The starting design was a 90-residue helical minibinder set against a DUF2384 domain-containing protein from an unclassified Pseudomonas.

Target sequence: MAIVAALAEMPRFQPPPPRDGSIWSLLGLPTDVRLLQREIEKGMNHALIERFARISHLAPAQILRSLNLSERTLARRRESGRLQREESDRLVSLLTIYDAALQLFGGNAEAASRWLNSAERALGGQTPVEYLRTELGTREVLALIHRLEHGVFM

Starting binder: GDDDDEEEEERLEELALAIVNIYFQFPGLSEETKKTVFEAYGFTEEEYAPLLNILALADDEDATEDQKPDYYLLLYRQILKILRRKRRQR

Co-folded model of the target and the binder:
């Protein structure tokens, strides 16, 4: 037993190195609204869901629930190659929220994912990811991120 | 020049980290003590009020050990943002 292990220094906070880049750049998507609108109208590539899951550390099931997609429907999208327009629009909404959380934590994907999965008093004890199942909840999560960024609590 | 900017950025980062570590290493400081620390570092109430709100999240008894480092990361980033803004206004 390392009794003198109590000589371990007081823990110090050390920030992880910041990472530049947005979720848009990490997925190779435009940030120009007009270009992004065209991608939505075309139907976004189904593979973006898998790539987003890997980058974001969000569970694939959570992503599918936010998009209102079942596994069976996703398999059909794999065959066609593209999501439907409505599914693409919801994906862009989810990416917008994820990017806001990512920037809040300096590009730290793990911290962003943990926060999105943590119970929040401002959300009545639910998690941000639970709120992201509806458009109303998405707006509430975005508002919460803005309050955290600017320091206003309600 | 460029070398001066890099040294000043490093100084601001070190200052932000020093402030965060006061609260990280001594959780549970009174609200008055937290304010006094910020004031000693030259923050106005308008500047530190939002920082106190972040600290309240970190001090929340319901915050998990995994969440606390995330809130201190958020605090660090907001302190550094304020310090950078103050430098630019000089």
């Amino acid at each position: 037993m390392a009794i003198v292990a109590a000589l371990a220094e007081m823990p110090r906070f050390q920030p992880p190195p910041p990472r530049d880049g947005s979720i848009w750049s990490l997925l190779g998507l435009p940030t120009d609204v007009r270009l992004l609108q065209r991608e939505i109208e075309k139907g976004m590539n189904h593979a973006l869901i898998e790539r987003f899951a890997r980058i974001s550390h969000l569970a694939p099931a959570q992503i599918l629930r936010s998009l209102n997609l079942s596994e069976r429907t996703l398999a059909r999208r794999r065959e066609s190659g593209r999501l439907q327009r409505e599914e693409s629009d919801r994906l862009v909404s989810l990416l917008t929220i994820y990017d806001a959380a990512l920037q809040l934590f300096g590009g730290n994907a793990e911290a962003a994912s943990r926060w999105l999965n943590s119970a929040e008093r401002a959300l009545g004890g639910q998690t941000p990811v639970e709120y992201l199942r509806t458009e109303l909840g998405t707006r509430e999560v975005l508002a919460l991120i803005h309050r955290l960024e600017h320091g206003v609590f309600m | 020049g460029d070398d001066d900017d890099e040294e000043e950025e490093e100084r601001l980062e070190e200052l932000a980290l020093a402030i965060v570590n006061i609260y990280f290493q001594f959780p549970g400081l009174s609200e008055e003590t937290k304010k006094t620390v910020f004031e000693a570092y030259g923050f106005t109430e308008e500047e530190y009020a939002p920082l106190l709100n972040i600290l309240a999240l970190a001090d929340d008894e319901d915050a998990t050990e995994d969440q606390k480092p995330d809130y201190y990361l958020l605090l660090y980033r907001q302190i550094l943002k304020i310090l950078r803004r103050k430098r630019r206004q000089r």

The binder's first helix lay along the target's loop from Met10 to Pro16, gathering side chains around Phe13. Its fourth helix reached from that loop across target Leu104, Phe105 and Arg114, while its third helix touched the target's C-terminal end. All structures here, and all gains, losses and ties, were computed rather than measured. Each round altered the parent sequence, the best design up to that point.

## Round 1: Q25P+N53K

Binder Gln25 rested on target Met10 and hydrogen-bonded to the Pro11 backbone, while binder Asn53 touched target Phe153. In simulations of the complex, the variant was predicted to bind less favorably than the parent sequence. No reliable placement emerged. Proline cannot donate that hydrogen bond and may have disturbed the helix, though N53K could also have contributed.

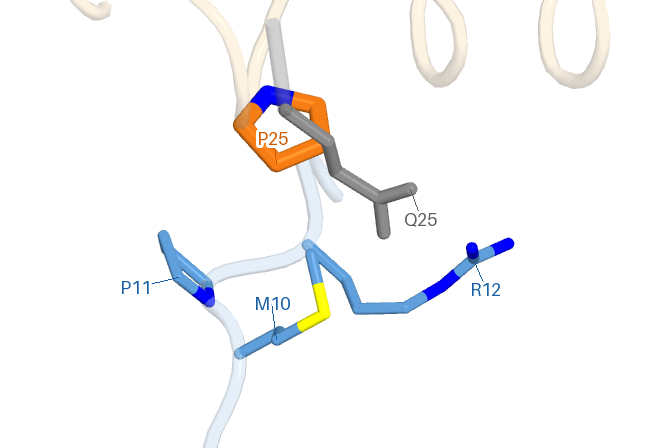
Q25P beside target Met10, Pro11 and Arg12, with the old side chain gray, the new one orange and target residues blue. In every panel, a dashed line is a polar contact in that particular model; the discussion ignores those that don't recur across predictions.

## Round 2: N21L+F24E

Binder Asn21 hydrogen-bonded to the backbone of target Phe13, and binder Phe24 covered target Pro11, Arg12 and Phe13. The variant's predicted interaction with the target was weakened, and its position was uncertain. Losing either the hydrogen-bonding amide or the aromatic cover could have loosened its hold on the loop.

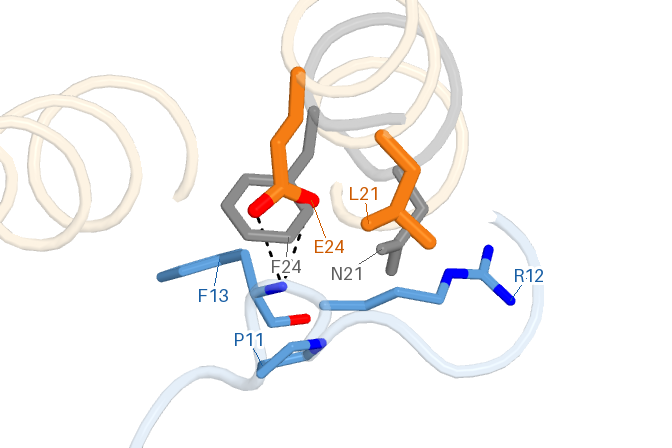
F24E and N21L beside target Pro11, Arg12 and Phe13.

## Round 3: L17F+N53S

Binder Leu17 lay against target Phe13 and Pro15, and binder Asn53 against target Phe153. The variant's predicted affinity decreased sharply. With no dependable model of the complex, crowding by the larger ring at position 17 was only a possibility.

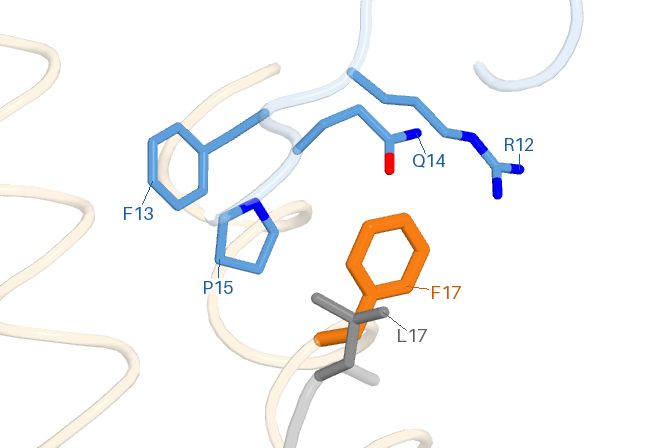
L17F near target Phe13 and Pro15.

## Round 4: N21Y+D60E+R77M

Binder Asn21 bonded to the target's Phe13 backbone, binder Asp60 paired with target Arg121, and binder Arg77 bonded to the backbone of target Gln103 and Leu104. Relative to the parent sequence, these substitutions made a far poorer predicted binder, without a well-defined placement. Methionine cannot replace arginine's hydrogen bonds, and tyrosine is much bulkier than asparagine, so either might have been costly.

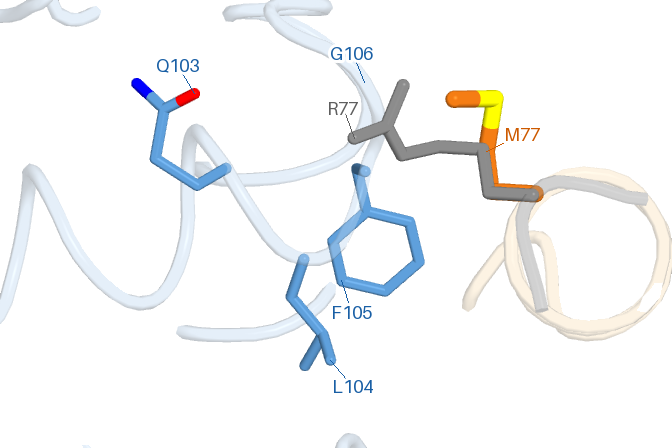
R77M beside target Gln103, Leu104, Phe105 and Gly106.

## Round 5: V20Y+F24Y+F26I

Binder Val20 and Phe24 both met target Phe13, and binder Phe26 touched target Met10. When these substitutions were introduced, modelled binding declined steeply and no trustworthy arrangement was found. Tyrosine may have been too large for valine's place, but its effect was not isolated.

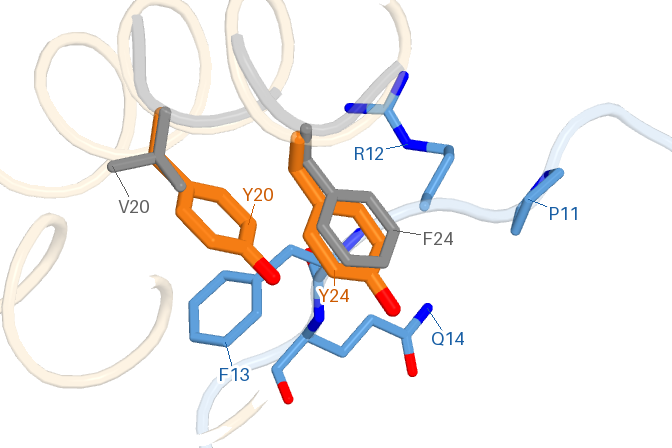
F24Y and V20Y near target Pro11 to Gln14, with the variant laid onto the earlier design's pose.

## Round 6: F24Y+P50T

Binder Phe24 covered target Pro11 to Phe13, and binder Pro50 sat against target Gly151. With both substitutions installed, the design was predicted to be a superior binder and became the parent sequence.

Tyr24 kept the ring's contacts, while Thr50 only grazed Gly151. Binder Leu57 and Leu74 gained packing against target Leu148 and Phe105 respectively, although binder Lys81 lost its salt bridge to target Glu149. Replacing proline may have let the third helix settle differently. Tyr24 was evidently tolerated, which pointed to the other substitutions in round 5.

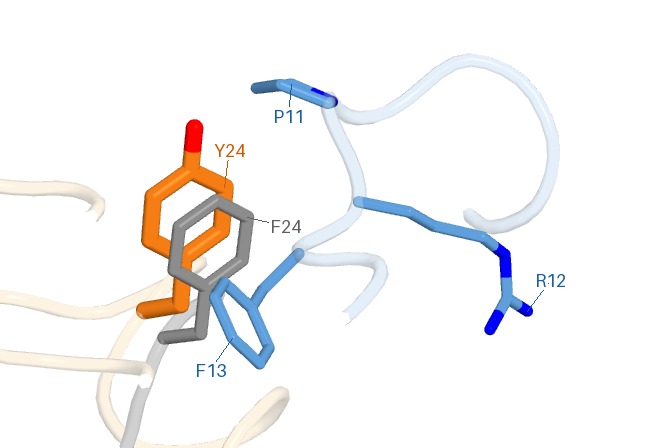
F24Y beside target Pro11, Arg12 and Phe13.

## Round 7: L57R+Y72F

Binder Leu57 touched target Leu148, and binder Tyr72 touched target Phe13. In simulations, the variant was predicted to bind less favorably than the parent sequence. Both contacts survived, and Arg57 added a salt bridge to target Glu120. However, binder Tyr71 lost its hydrogen bond to that glutamate, and binder Leu73 left target Phe105. Arginine and tyrosine may have competed for Glu120.

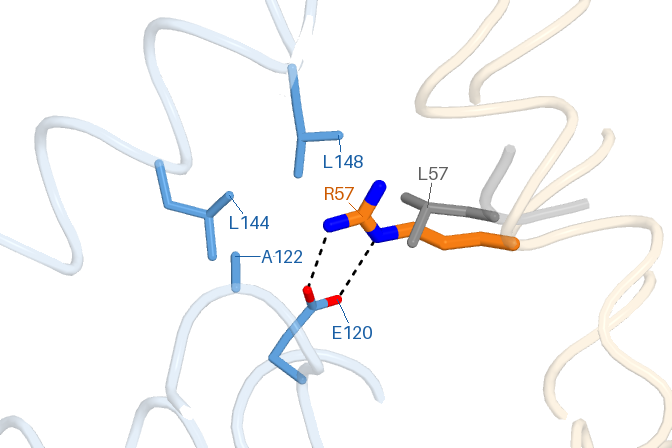
L57R near target Glu120 and Leu148.

## Round 8: D62M+D70Y

Binder Asp62 and Asp70 formed salt bridges with target Arg121 and Arg114 respectively. The variant's computed interaction with the target was greatly weakened. Its placement was unreliable, but removing acids that faced arginines offered a plausible cause.

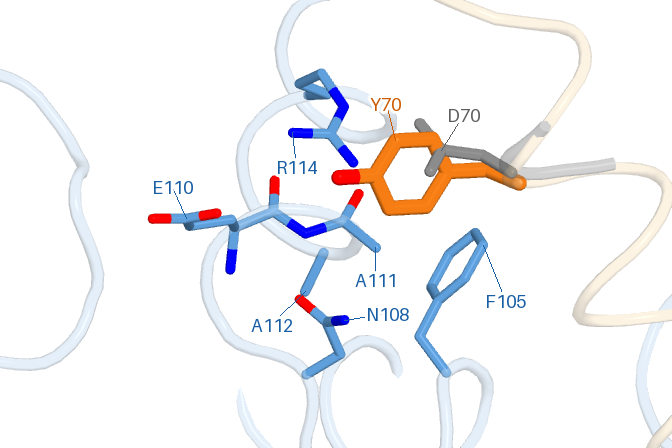
D70Y near target Phe105, Ala111 and Arg114, with the variant laid onto the earlier design's pose.

## Round 9: Y41F+L57R+Y71W

Binder Tyr41 had no lasting target contact, binder Leu57 touched target Leu148, and binder Tyr71 hydrogen-bonded to target Glu120. The variant's predicted affinity increased, and it became the parent sequence.

Phe41 stayed clear of the target, Arg57 paired with Glu120, and Trp71 settled against target Trp115. Binder Lys81 regained its salt bridge, while binder Asp62 lost its own. Unlike in round 7, arginine could take over Glu120 while position 71 found a nonpolar partner, which may explain the different result.

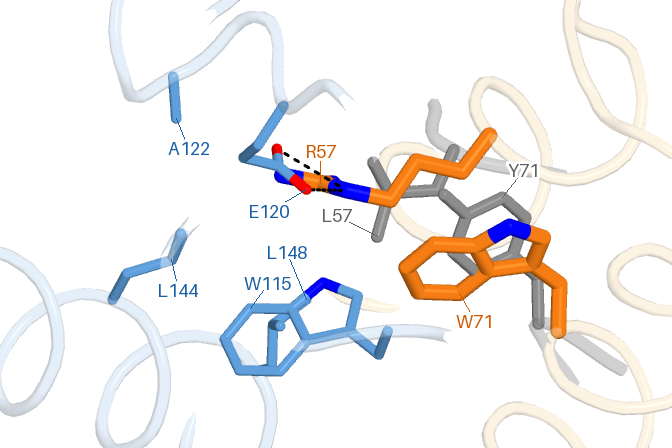
L57R and Y71W near target Trp115, Glu120 and Leu148.

## Round 10: L17I+P69E+Y72F

Binder Leu17 touched target Phe13 and Pro15, binder Pro69 just brushed Phe13, and binder Tyr72 lay against it. Relative to the parent sequence, these substitutions made a better predicted binder, and all were carried forward.

Ile17 kept only Pro15, while Glu69 and Phe72 met Phe13 much as their predecessors had. Binder Asp66 and Gln67 gained packing against target Arg114. Removing the proline may have adjusted the nearby start of the fourth helix, though no substitution could be credited alone.

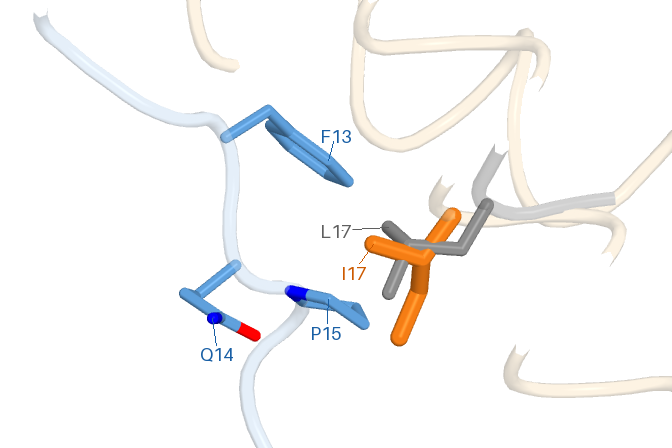
L17I beside target Phe13, Gln14 and Pro15.

## Round 11: I17L+Q25I+E39K

Binder Ile17 touched target Pro15, binder Gln25 bonded to the target's Pro11 backbone, and binder Glu39 had no regular target partner. When these substitutions were introduced, modelled binding held about steady, so the parent sequence was kept. Leu17 recovered target Phe13, and Ile25 lay against target Met10 and Arg12, while Lys39 remained unengaged. Added packing may have offset the lost hydrogen bond.

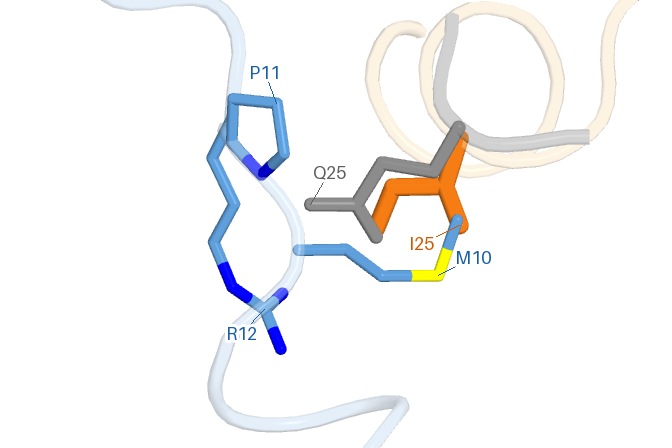
Q25I beside target Met10, Pro11 and Arg12.

## Round 12: Y24F+D66G

Binder Tyr24 covered target Pro11 to Phe13, and binder Asp66 formed a salt bridge with target Arg114. With these substitutions installed, the design was predicted to be an inferior binder. Phe24 kept the same contacts, whereas Gly66 hardly reached Arg114. The lost charge pair seemed the likelier cause, although tyrosine's hydroxyl may have mattered too.

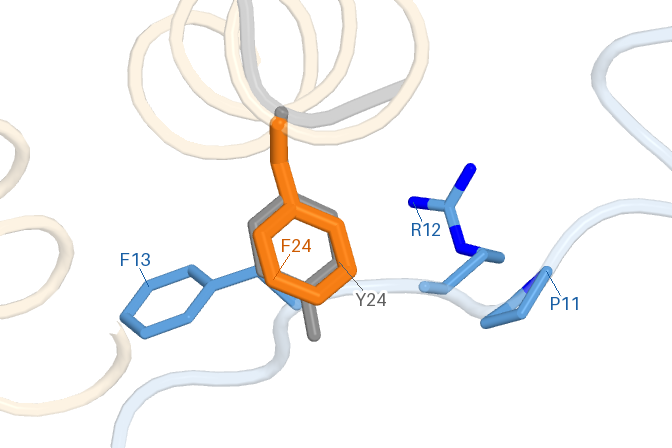
Y24F beside target Pro11, Arg12 and Phe13.

## Round 13: R57K+Q67M+D70Y

Binder Arg57 paired with target Glu120, binder Gln67 hydrogen-bonded to target Ser118, and binder Asp70 paired with target Arg114. In simulations, the variant was predicted to bind far less favorably than the parent sequence. Lys57 retained its salt bridge, while Met67 and Tyr70 both leaned on Arg114 without their predecessors' polar bonds. Packing apparently made a poor substitute here.

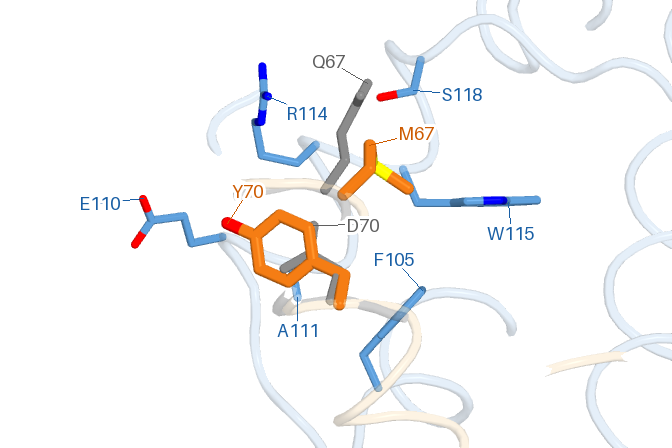
D70Y and Q67M near target Arg114, Trp115 and Ser118.

## Round 14: T50E+D70A+L73I

Binder Thr50 touched target Gly151, binder Asp70 paired with target Arg114, and binder Leu73 met target Phe13, Pro16 and Phe105. The variant's predicted interaction was greatly weakened. Ile73 kept those partners and Glu50 skimmed Gly151, but Ala70 touched only target Phe105 and Ala111. The missing salt bridge was again the main suspect.

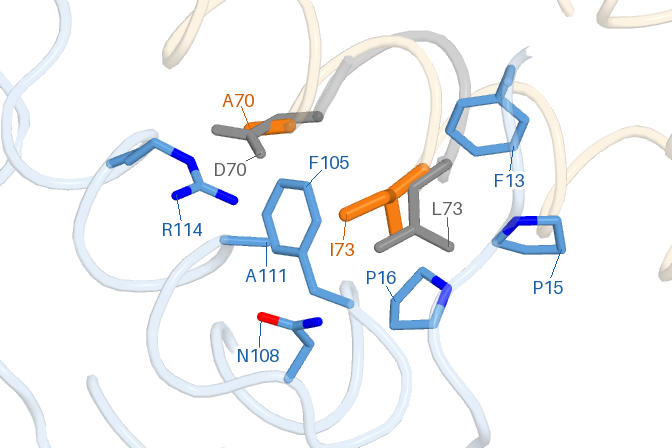
L73I and D70A near target Phe13, Phe105 and Arg114.

## Round 15: I17L+N21K+Y76A

Binder Ile17 touched target Pro15, binder Asn21 bonded to the target's Phe13 backbone, and binder Tyr76 covered both residues. The variant's computed affinity decreased sharply.

The binder shifted: Leu17 met target Leu7 and Phe13, Lys21 found no stable partner, and Ala76 kept only Phe13. Binder Val20 and Tyr24 also left Phe13. Since leucine had been tolerated at position 17, the other substitutions probably loosened the loop.

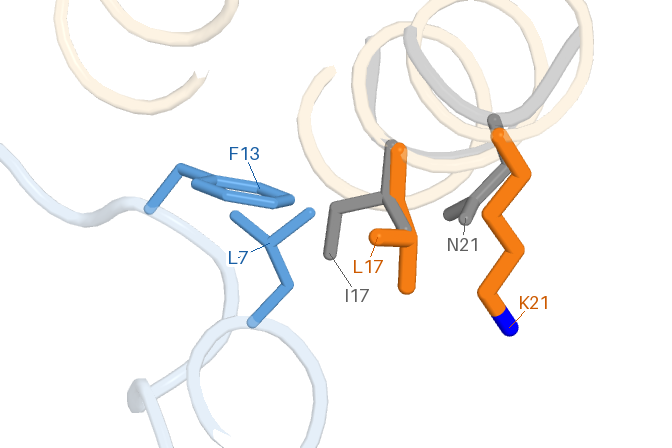
I17L and N21K near target Leu7 and Phe13, with the old binder laid onto the new pose.

## Round 16: Y24F+D70T+K81G

Binder Tyr24 covered target Pro11 to Phe13, binder Asp70 paired with target Arg114, and binder Lys81 bonded to the target's Glu149 backbone. Relative to the parent sequence, these substitutions made a far poorer predicted binder. The binder moved, with Phe24 keeping its contacts, Thr70 hydrogen-bonding to Arg114, and Gly81 scarcely touching the target. Both lost charges may have contributed.

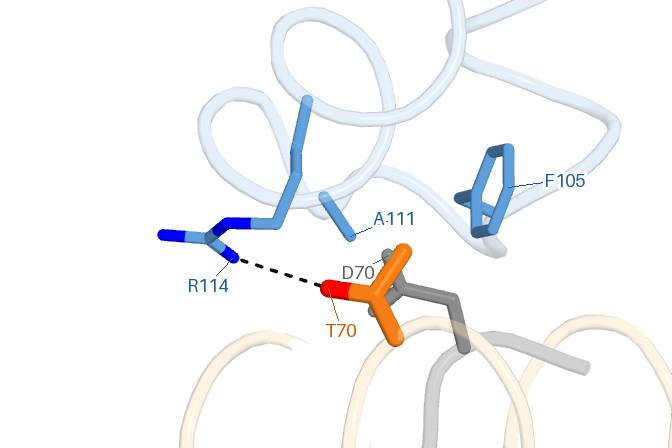
D70T beside target Phe105, Ala111 and Arg114.

## Round 17: R57V+D66N+D70N

Binder Arg57 paired with target Glu120, and binder Asp66 and Asp70 with target Arg114. When these substitutions were introduced, modelled binding declined steeply. Val57 lost contact, and binder Trp71 left target Trp115. Both asparagines still reached Arg114, Asn70 through a hydrogen bond, suggesting that shape without charge was insufficient.

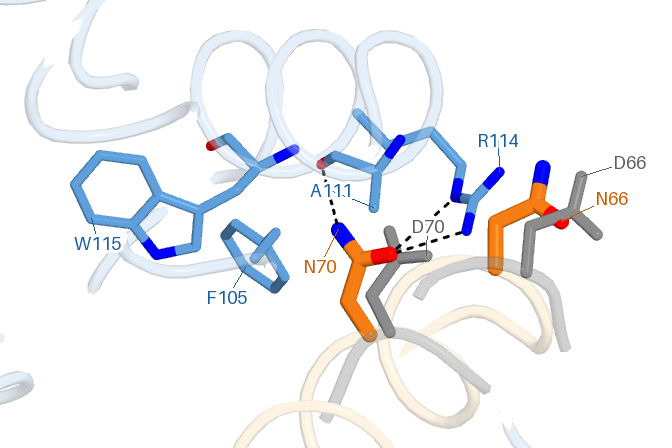
D70N and D66N near target Ala111, Arg114 and Trp115.

## What the target favored

The best design came from round 10 and carried L17I+F24Y+Y41F+P50T+L57R+P69E+Y71W+Y72F. It was predicted to bind far better than the start, with a confidently modelled interface.

Final binder: GDDDDEEEEERLEELAIAIVNIYYQFPGLSEETKKTVFEAFGFTEEEYATLLNILARADDEDATEDQKEDWFLLLYRQILKILRRKRRQR

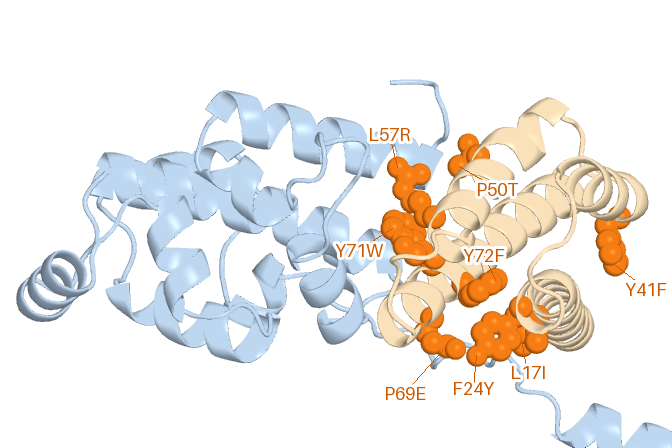
The final complex, with the target pale blue, the binder pale orange and side chains that differ from the start as orange spheres.

Because substitutions came in groups, preferences at single positions remained inferences. Around target Phe13 and Pro15, the predictions favored a binder with isoleucine or leucine at 17, compact Val20, and aromatic rings at 24, 72 and 76. Binder Leu73 and Leu74 supplied nonpolar packing against target Phe105, while Asn21 and Arg77 hydrogen-bonded to the target's backbone.

The predictions also favored binder Asp66 and Asp70 facing target Arg114, and binder Arg57 at target Glu120 when accompanied by Trp71 against target Trp115. They argued against extra bulk at binder positions 17 and 20, proline at 25, and replacing Asn21. Most consistently, they argued against neutralizing binder position 70, since every variant that lost this acid was predicted to bind far worse.